The target is an archaeal polymerase beta nucleotidyltransferase domain-containing protein.

Target sequence: MNSVELGEVRNSFETLEEKYEVIMYGSQVEGGSRPSSDVDIAVITRKVSKEENVKIQEELLGILPLKYDIRVFELYPIYIQMSIIENYKVVFGDPLEISEYFYQYRKKWDDCKHRILSNQFLSYKERLSLI

Starting minibinder: SIKDLFLDFHEKLNETEKSVIENPSISDEEYLSKAESAIDSFFSAAGGMFEEQKETFKSIVEAGKAGELDFVEIIDKLEEAMDGLFNEIIKSS

This is the structural model for those sequences.
Amino acid sequence: MNSVELGEVRNSFETLEEKYEVIMYGSQVEGGSRPSSDVDIAVITRKVSKEENVKIQEELLGILPLKYDIRVFELYPIYIQMSIIENYKVVFGDPLEISEYFYQYRKKWDDCKHRILSNQFLSYKERLSLI
Amino acid sequence: SIKDLFLDFHEKLNETEKSVIENPSISDEEYLSKAESAIDSFFSAAGGMFEEQKETFKSIVEAGKAGELDFVEIIDKLEEAMDGLFNEIIKSS
Repeated sequence: MNSVELGEVRNSFETLEEKYEVIMYGSQVEGGSRPSSDVDIAVITRKVSKEENVKIQEELLGILPLKYDIRVFELYPIYIQMSIIENYKVVFGDPLEISEYFYQYRKKWDDCKHRILSNQFLSYKERLSLI
Repeated sequence: SIKDLFLDFHEKLNETEKSVIENPSISDEEYLSKAESAIDSFFSAAGGMFEEQKETFKSIVEAGKAGELDFVEIIDKLEEAMDGLFNEIIKSS
């Protein structure tokens, strides 16, 4: 991880500091980045409305340098969200508050996986045999 | 029998859901296509029975394709739809 990159990221996104929580993820955080690699940025909006998040996404893409891949966190598929949550750096925001927000996403995903893996086939089969 | 068709349908859908957990690189398009195939197979074999339930399953898949539902939301709605179909099969038997 390159601390110079974090400082550069903060300067590039200074106008977002008072509006959004911002994180960096991907190869710049995990290691193995190449000089030509994009810098992956996620903006946390804490909004549940997909329409609002799409508008924010469009605004972000219209105004930022091409070397950054910037996305609204809440619009990502769950598996990308889980990958981000496992390994990120805070650009703007309180790390504890961000961690608490991400815990809610992890809990929803873990509950969903549990239901899929517990498989209700035998329950349905038993219930059908009683009628 | 319709009961055997239902159990097969549930198993196919569950295997598709497990594949997303086991292979995180599977695309939403691939997952939804497999789910839709299982749905179509069951309702075709049901011979026009449970048309209202068929529309419920199809609307969930279409909302997923449109990006209106994330994976967790799709699973929740499919579980509800499966319980609904189960109840209708019980009522009809």

All structures here are computed, as is every verdict on binding; none is measured.

Binder I21, in helix 1, rests against target K113, I116 and L117. Would you estimate that I21L strengthens, weakens or preserves binding?

Prediction: Preserves it, by this estimate. Leucine keeps those contacts and adds target W109. This pocket seems to accept either branched shape.

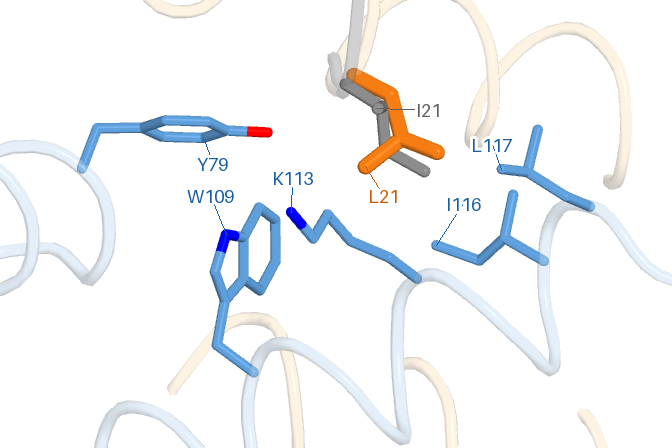
I21L near target W109, K113, I116 and L117, with the old side chain gray, the new one orange and the target blue. Only one of the repeated predictions is pictured each time, with dashes for its possible hydrogen bonds; only those that persist from model to model count as bonds in the text.

What does I21M, at the same position, do to the modelled strength of the complex?

Prediction: Weakens it. Methionine touches the same residues as isoleucine, so contacts don't explain the loss. Its flexible, unbranched chain may fit less snugly.

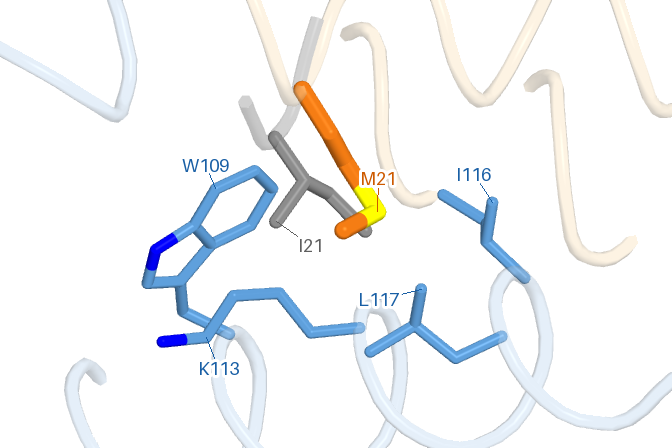
I21M near target W109, K113, I116 and L117.

Binder E17, in helix 1, leans on target I116. With E17Y, is binding predicted to drop?

Prediction: Yes, predicted to drop. Tyrosine still meets I116, but binder I21 loses target L117, binder I75 loses I116, and binder E79 loses its salt bridge to target R115. The bulky ring probably disturbs the surrounding fit.

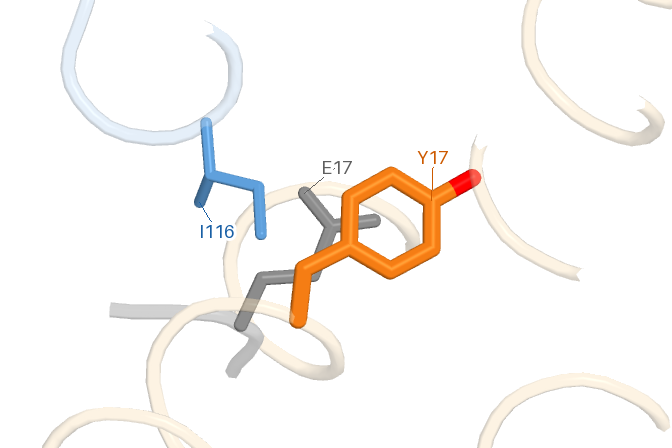
E17Y beside target I116.

Binder D28, in helix 2, grazes target P77 and Y79, while binder E79, in helix 4, pairs with target R115. Is D28Y with E79M likely to harm binding?

Prediction: No, likely neutral. Y28 finds no lasting contact, and M79 lies against target R115 and I116. Nonpolar packing may substitute for the salt bridge.

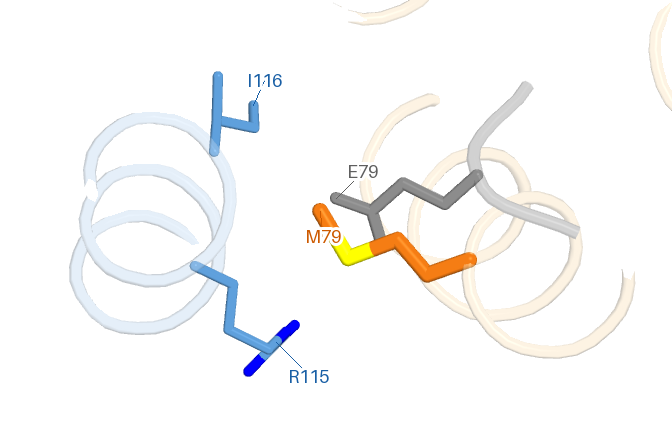
E79M beside target R115 and I116.

Binder E68, in a loop, only brushes target K50. True or false: E68F, together with I21V in the K113, I116 and L117 pocket, would boost predicted affinity.

Prediction: False; computed affinity stays level. Valine keeps isoleucine's partners, and F68 has no stable hold on the target. A smaller branched residue apparently suffices at 21.

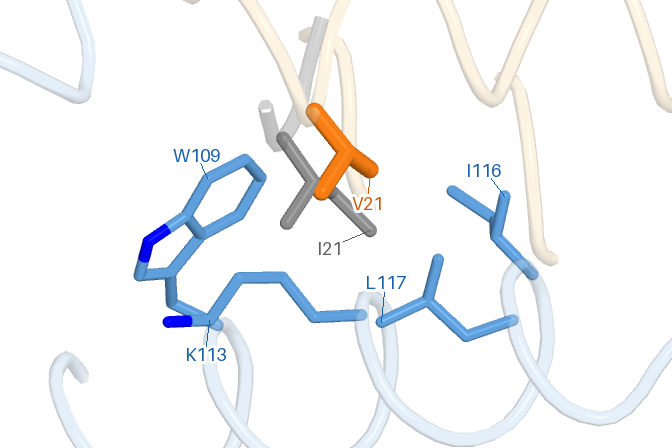
I21V near target W109, K113, I116 and L117.

Binder L69 is a loop residue with no regular target contact. Is L69I, combined with I21M in that same pocket, predicted to be deleterious?

Prediction: Yes, deleterious. M21 retains the pocket contacts, and I69 gains none. Since I21M alone also does worse, methionine is the likelier cause.

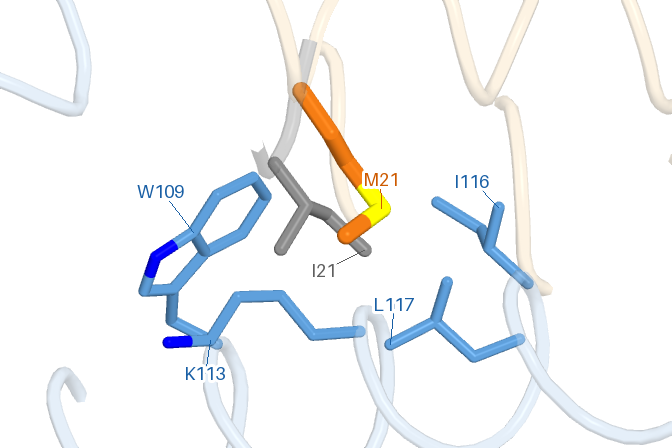
I21M near target W109, K113, I116 and L117.

In helix 4, binder F71 sits against target I78, W109, C112 and I116, and binder F86 against target Y124, R127 and L128. Would you estimate that F71V with F86W strengthens, weakens or preserves binding?

Prediction: Weakens it greatly, by this estimate. No reliable bound arrangement emerges. Valine may leave a cavity, or tryptophan may crowd its site; this design cannot separate the two.

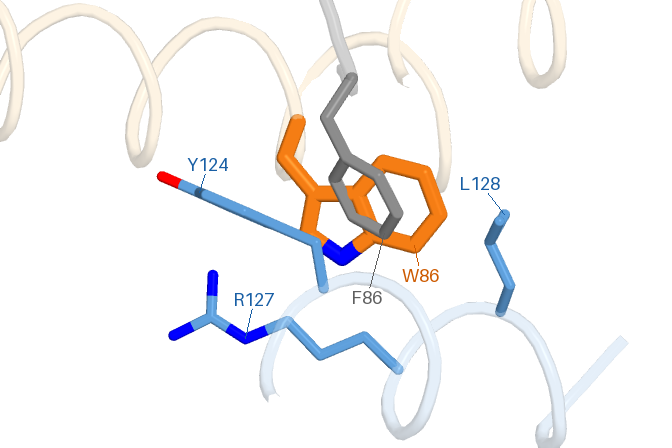
F86W near target Y124, R127 and L128.

Binder E11, in helix 1, hardly reaches target F121. What does E11R do to the modelled strength of the complex?

Prediction: Nothing notable. Arginine settles against F121, but this contact is probably too peripheral to matter.

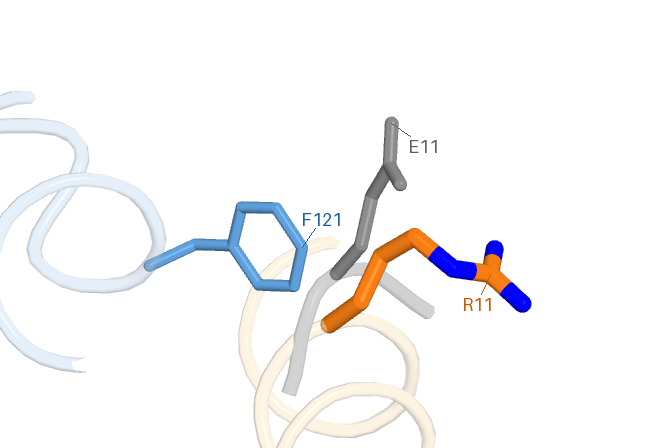
E11R beside target F121.

Suppose F86E replaces the binder's ring beside target Y124, R127 and L128. Is binding predicted to drop?

Prediction: No, predicted to stay level. Glutamate keeps Y124 and forms a salt bridge with R127. Binder F6 picks up L128, and binder K3 and H10 gain hydrogen bonds to the target backbone, while binder M82 loses Y124. These gains plausibly offset the missing ring.

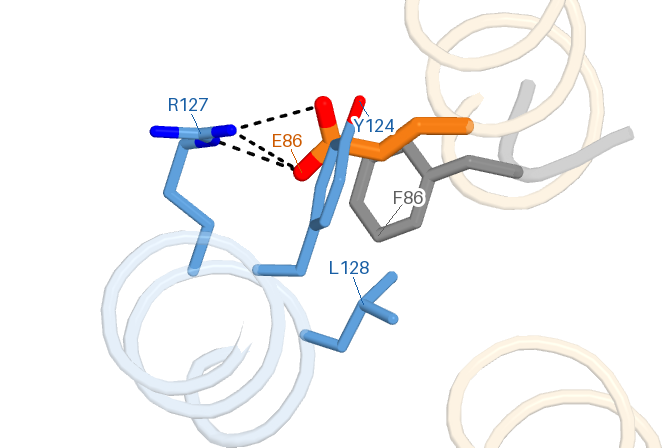
F86E near target Y124, R127 and L128.

Return to binder E17, against target I116. Is E17Q likely to harm binding?

Prediction: No, likely neutral. Glutamine is similar in size and keeps the contact, so the charge appears dispensable.

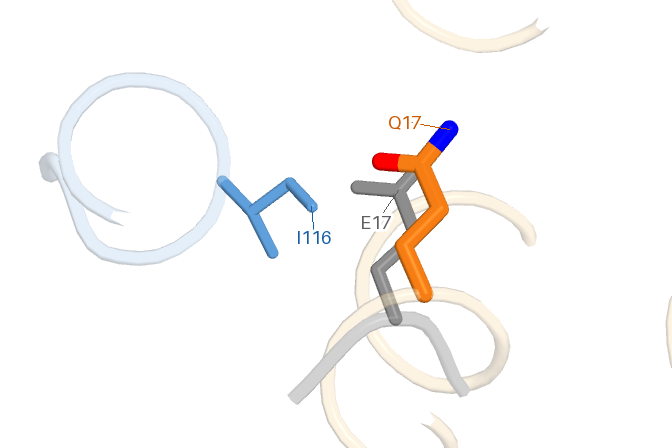
E17Q beside target I116.

In helix 4, binder V72 touches target C112, and binder E79 has its salt bridge to target R115. True or false: V72D with E79Y would boost predicted affinity.

Prediction: True, computed affinity goes up, and this design becomes the parent. D72 contacts target K108 and C112, and the new tyrosine lies against R115. Binder V20 and D28 now engage the target's own Y79, and binder D70 meets target P77. Aspartate may suit the nearby lysine, and aromatic rings pair well with arginine, but neither edit can be credited alone.

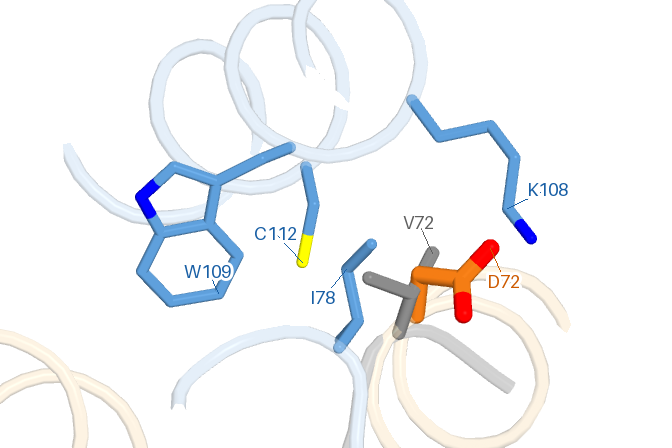
V72D near target I78, K108, W109 and C112.

In this parent, binder E17 touches target I116, and binder I21 touches target W109, K113, I116 and L117. Is E17S with I21L predicted to be deleterious?

Prediction: No, it is neutral. Both positions keep their partners, while other contacts shuffle, with binder N14 losing target N119, for example. Position 17 seems to tolerate shrinking better than added bulk.

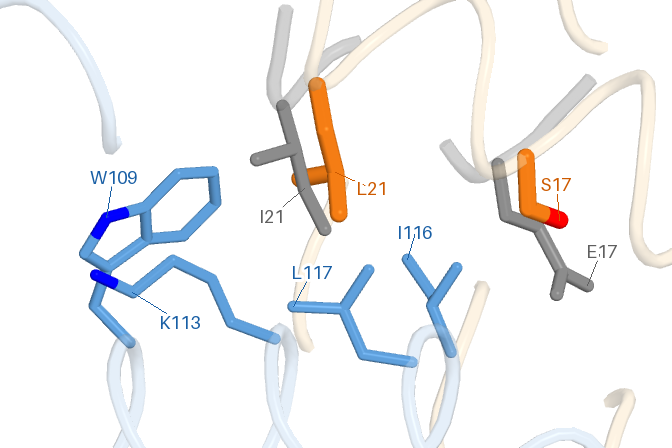
E17S and I21L near target W109, K113, I116 and L117.

Binder V20, in helix 1, rests on target Y79, and binder D72 on target K108 and C112. Would you estimate that V20Y with D72Y strengthens, weakens or preserves binding?

Prediction: Weakens it, by this estimate. Y20 shifts to target I78, Y72 adds target W109, and binder P24 reaches target Y79. However, binder D28 and G67 lose their hydrogen bonds to target Y79 and K50, and binder D70 leaves target P77. One or both rings may wedge this end out of position.

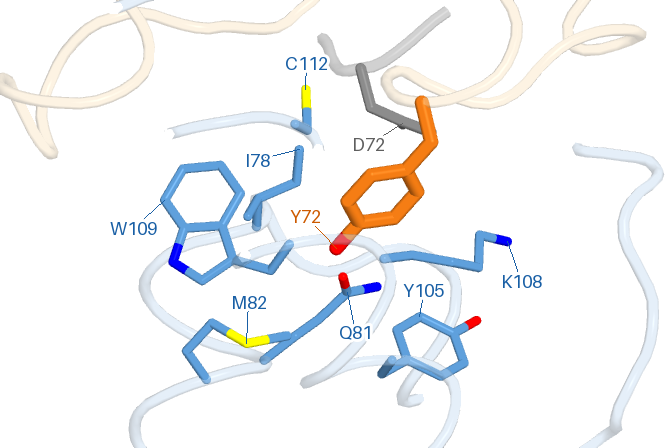
D72Y near target I78, K108, W109 and C112.

Binder L7, in helix 1, nestles among target F121, Y124, K125 and L128, while binder D72 meets target K108 and C112. What does L7D with D72A do to the modelled strength of the complex?

Prediction: Weakens it severely, leaving no trustworthy model of the complex. Burying a charge in that largely hydrophobic patch is a likely cause, though D72A may contribute.

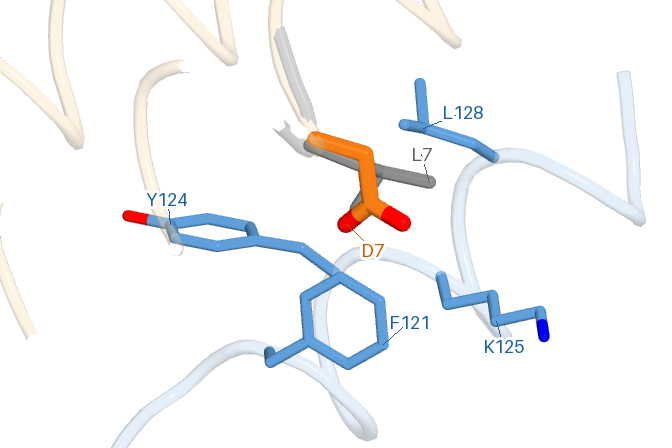
L7D laid onto the parent's pose, near target F121, Y124, K125 and L128.

Binder I75, in helix 4, fits against target C112, R115 and I116. With I75V, is binding predicted to drop?

Prediction: Yes, predicted to drop sharply, and the binder can no longer be placed with confidence. Valine is only one carbon smaller, which suggests that this spot depends on a very close fit.

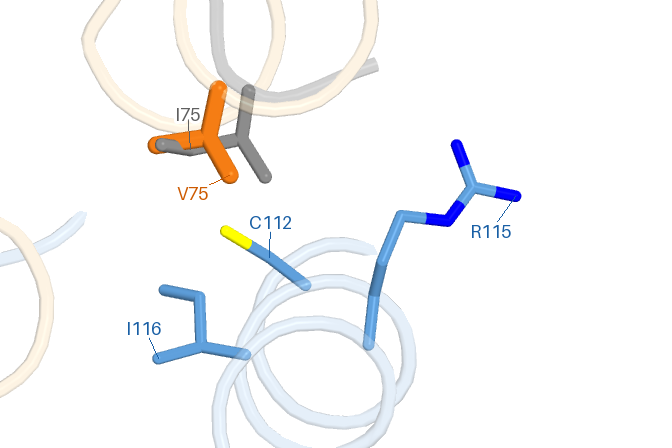
I75V laid onto the parent's pose, near target C112, R115 and I116.

Binder H10, in helix 1, touches target Q120, F121 and Y124 and hydrogen-bonds to the backbone of the first two. Binder M82, in helix 4, also touches Y124. Is H10D with M82E likely to harm binding?

Prediction: Yes, likely very harmful, with no dependable binding geometry. Carboxylates probably make poor partners for this aromatic surface, although the blame cannot be divided between them.

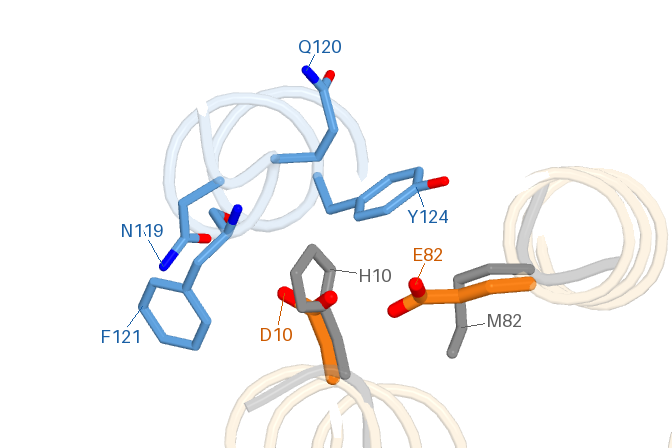
H10D and M82E laid onto the parent's pose, near target N119, Q120, F121 and Y124.

Binder D28, in helix 2, hydrogen-bonds to target Y79. True or false: D28L would boost predicted affinity.

Prediction: True, computed affinity goes up, and the edit is kept. L28 bonds to target Y79 through its backbone, and binder D72 gains target I78. These contacts only partly explain the gain; removing a charge beside the tyrosine may let this end settle more closely.

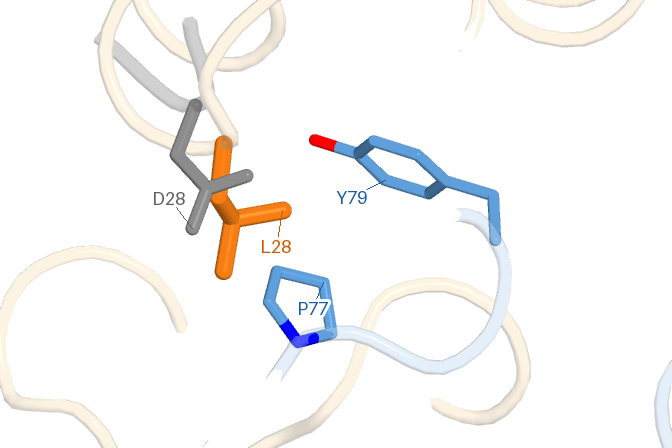
D28L beside target P77 and Y79.

The best design overall carries D28L, V72D and E79Y, and is predicted to bind far better than the start, with a confidently modelled interface.

Final sequence: SIKDLFLDFHEKLNETEKSVIENPSISLEEYLSKAESAIDSFFSAAGGMFEEQKETFKSIVEAGKAGELDFDEIIDKLYEAMDGLFNEIIKSS

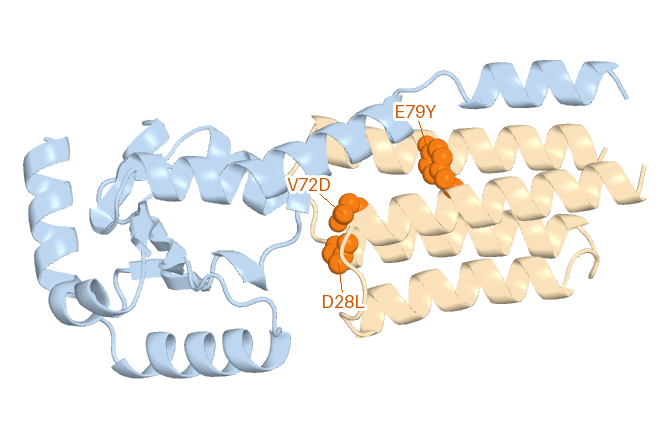
The final complex, with the target pale blue, the binder pale orange and the changed side chains as orange spheres.

What, then, does this target want? The predictions favor close hydrophobic packing around target C112 and I116, with isoleucine at binder position 75 and a branched aliphatic residue at 21. They also support keeping binder F71 there, and binder L7, H10 and M82 against the target's Y124 patch, although each of these is only edited as part of a pair.

Binder D72 and Y79 are favored together, facing target C112 and R115, as is leucine at binder 28, beside target Y79. Binder position 17 accepts glutamate, glutamine or serine, 11 accepts either charge, and 86 takes phenylalanine or a glutamate that pairs with target R127.

The predictions argue against valine at binder 75, methionine at 21, tyrosine at 17, paired tyrosines at 20 and 72, and the combination of V71 with W86. Acidic residues at 7, 10 and 82 also look risky.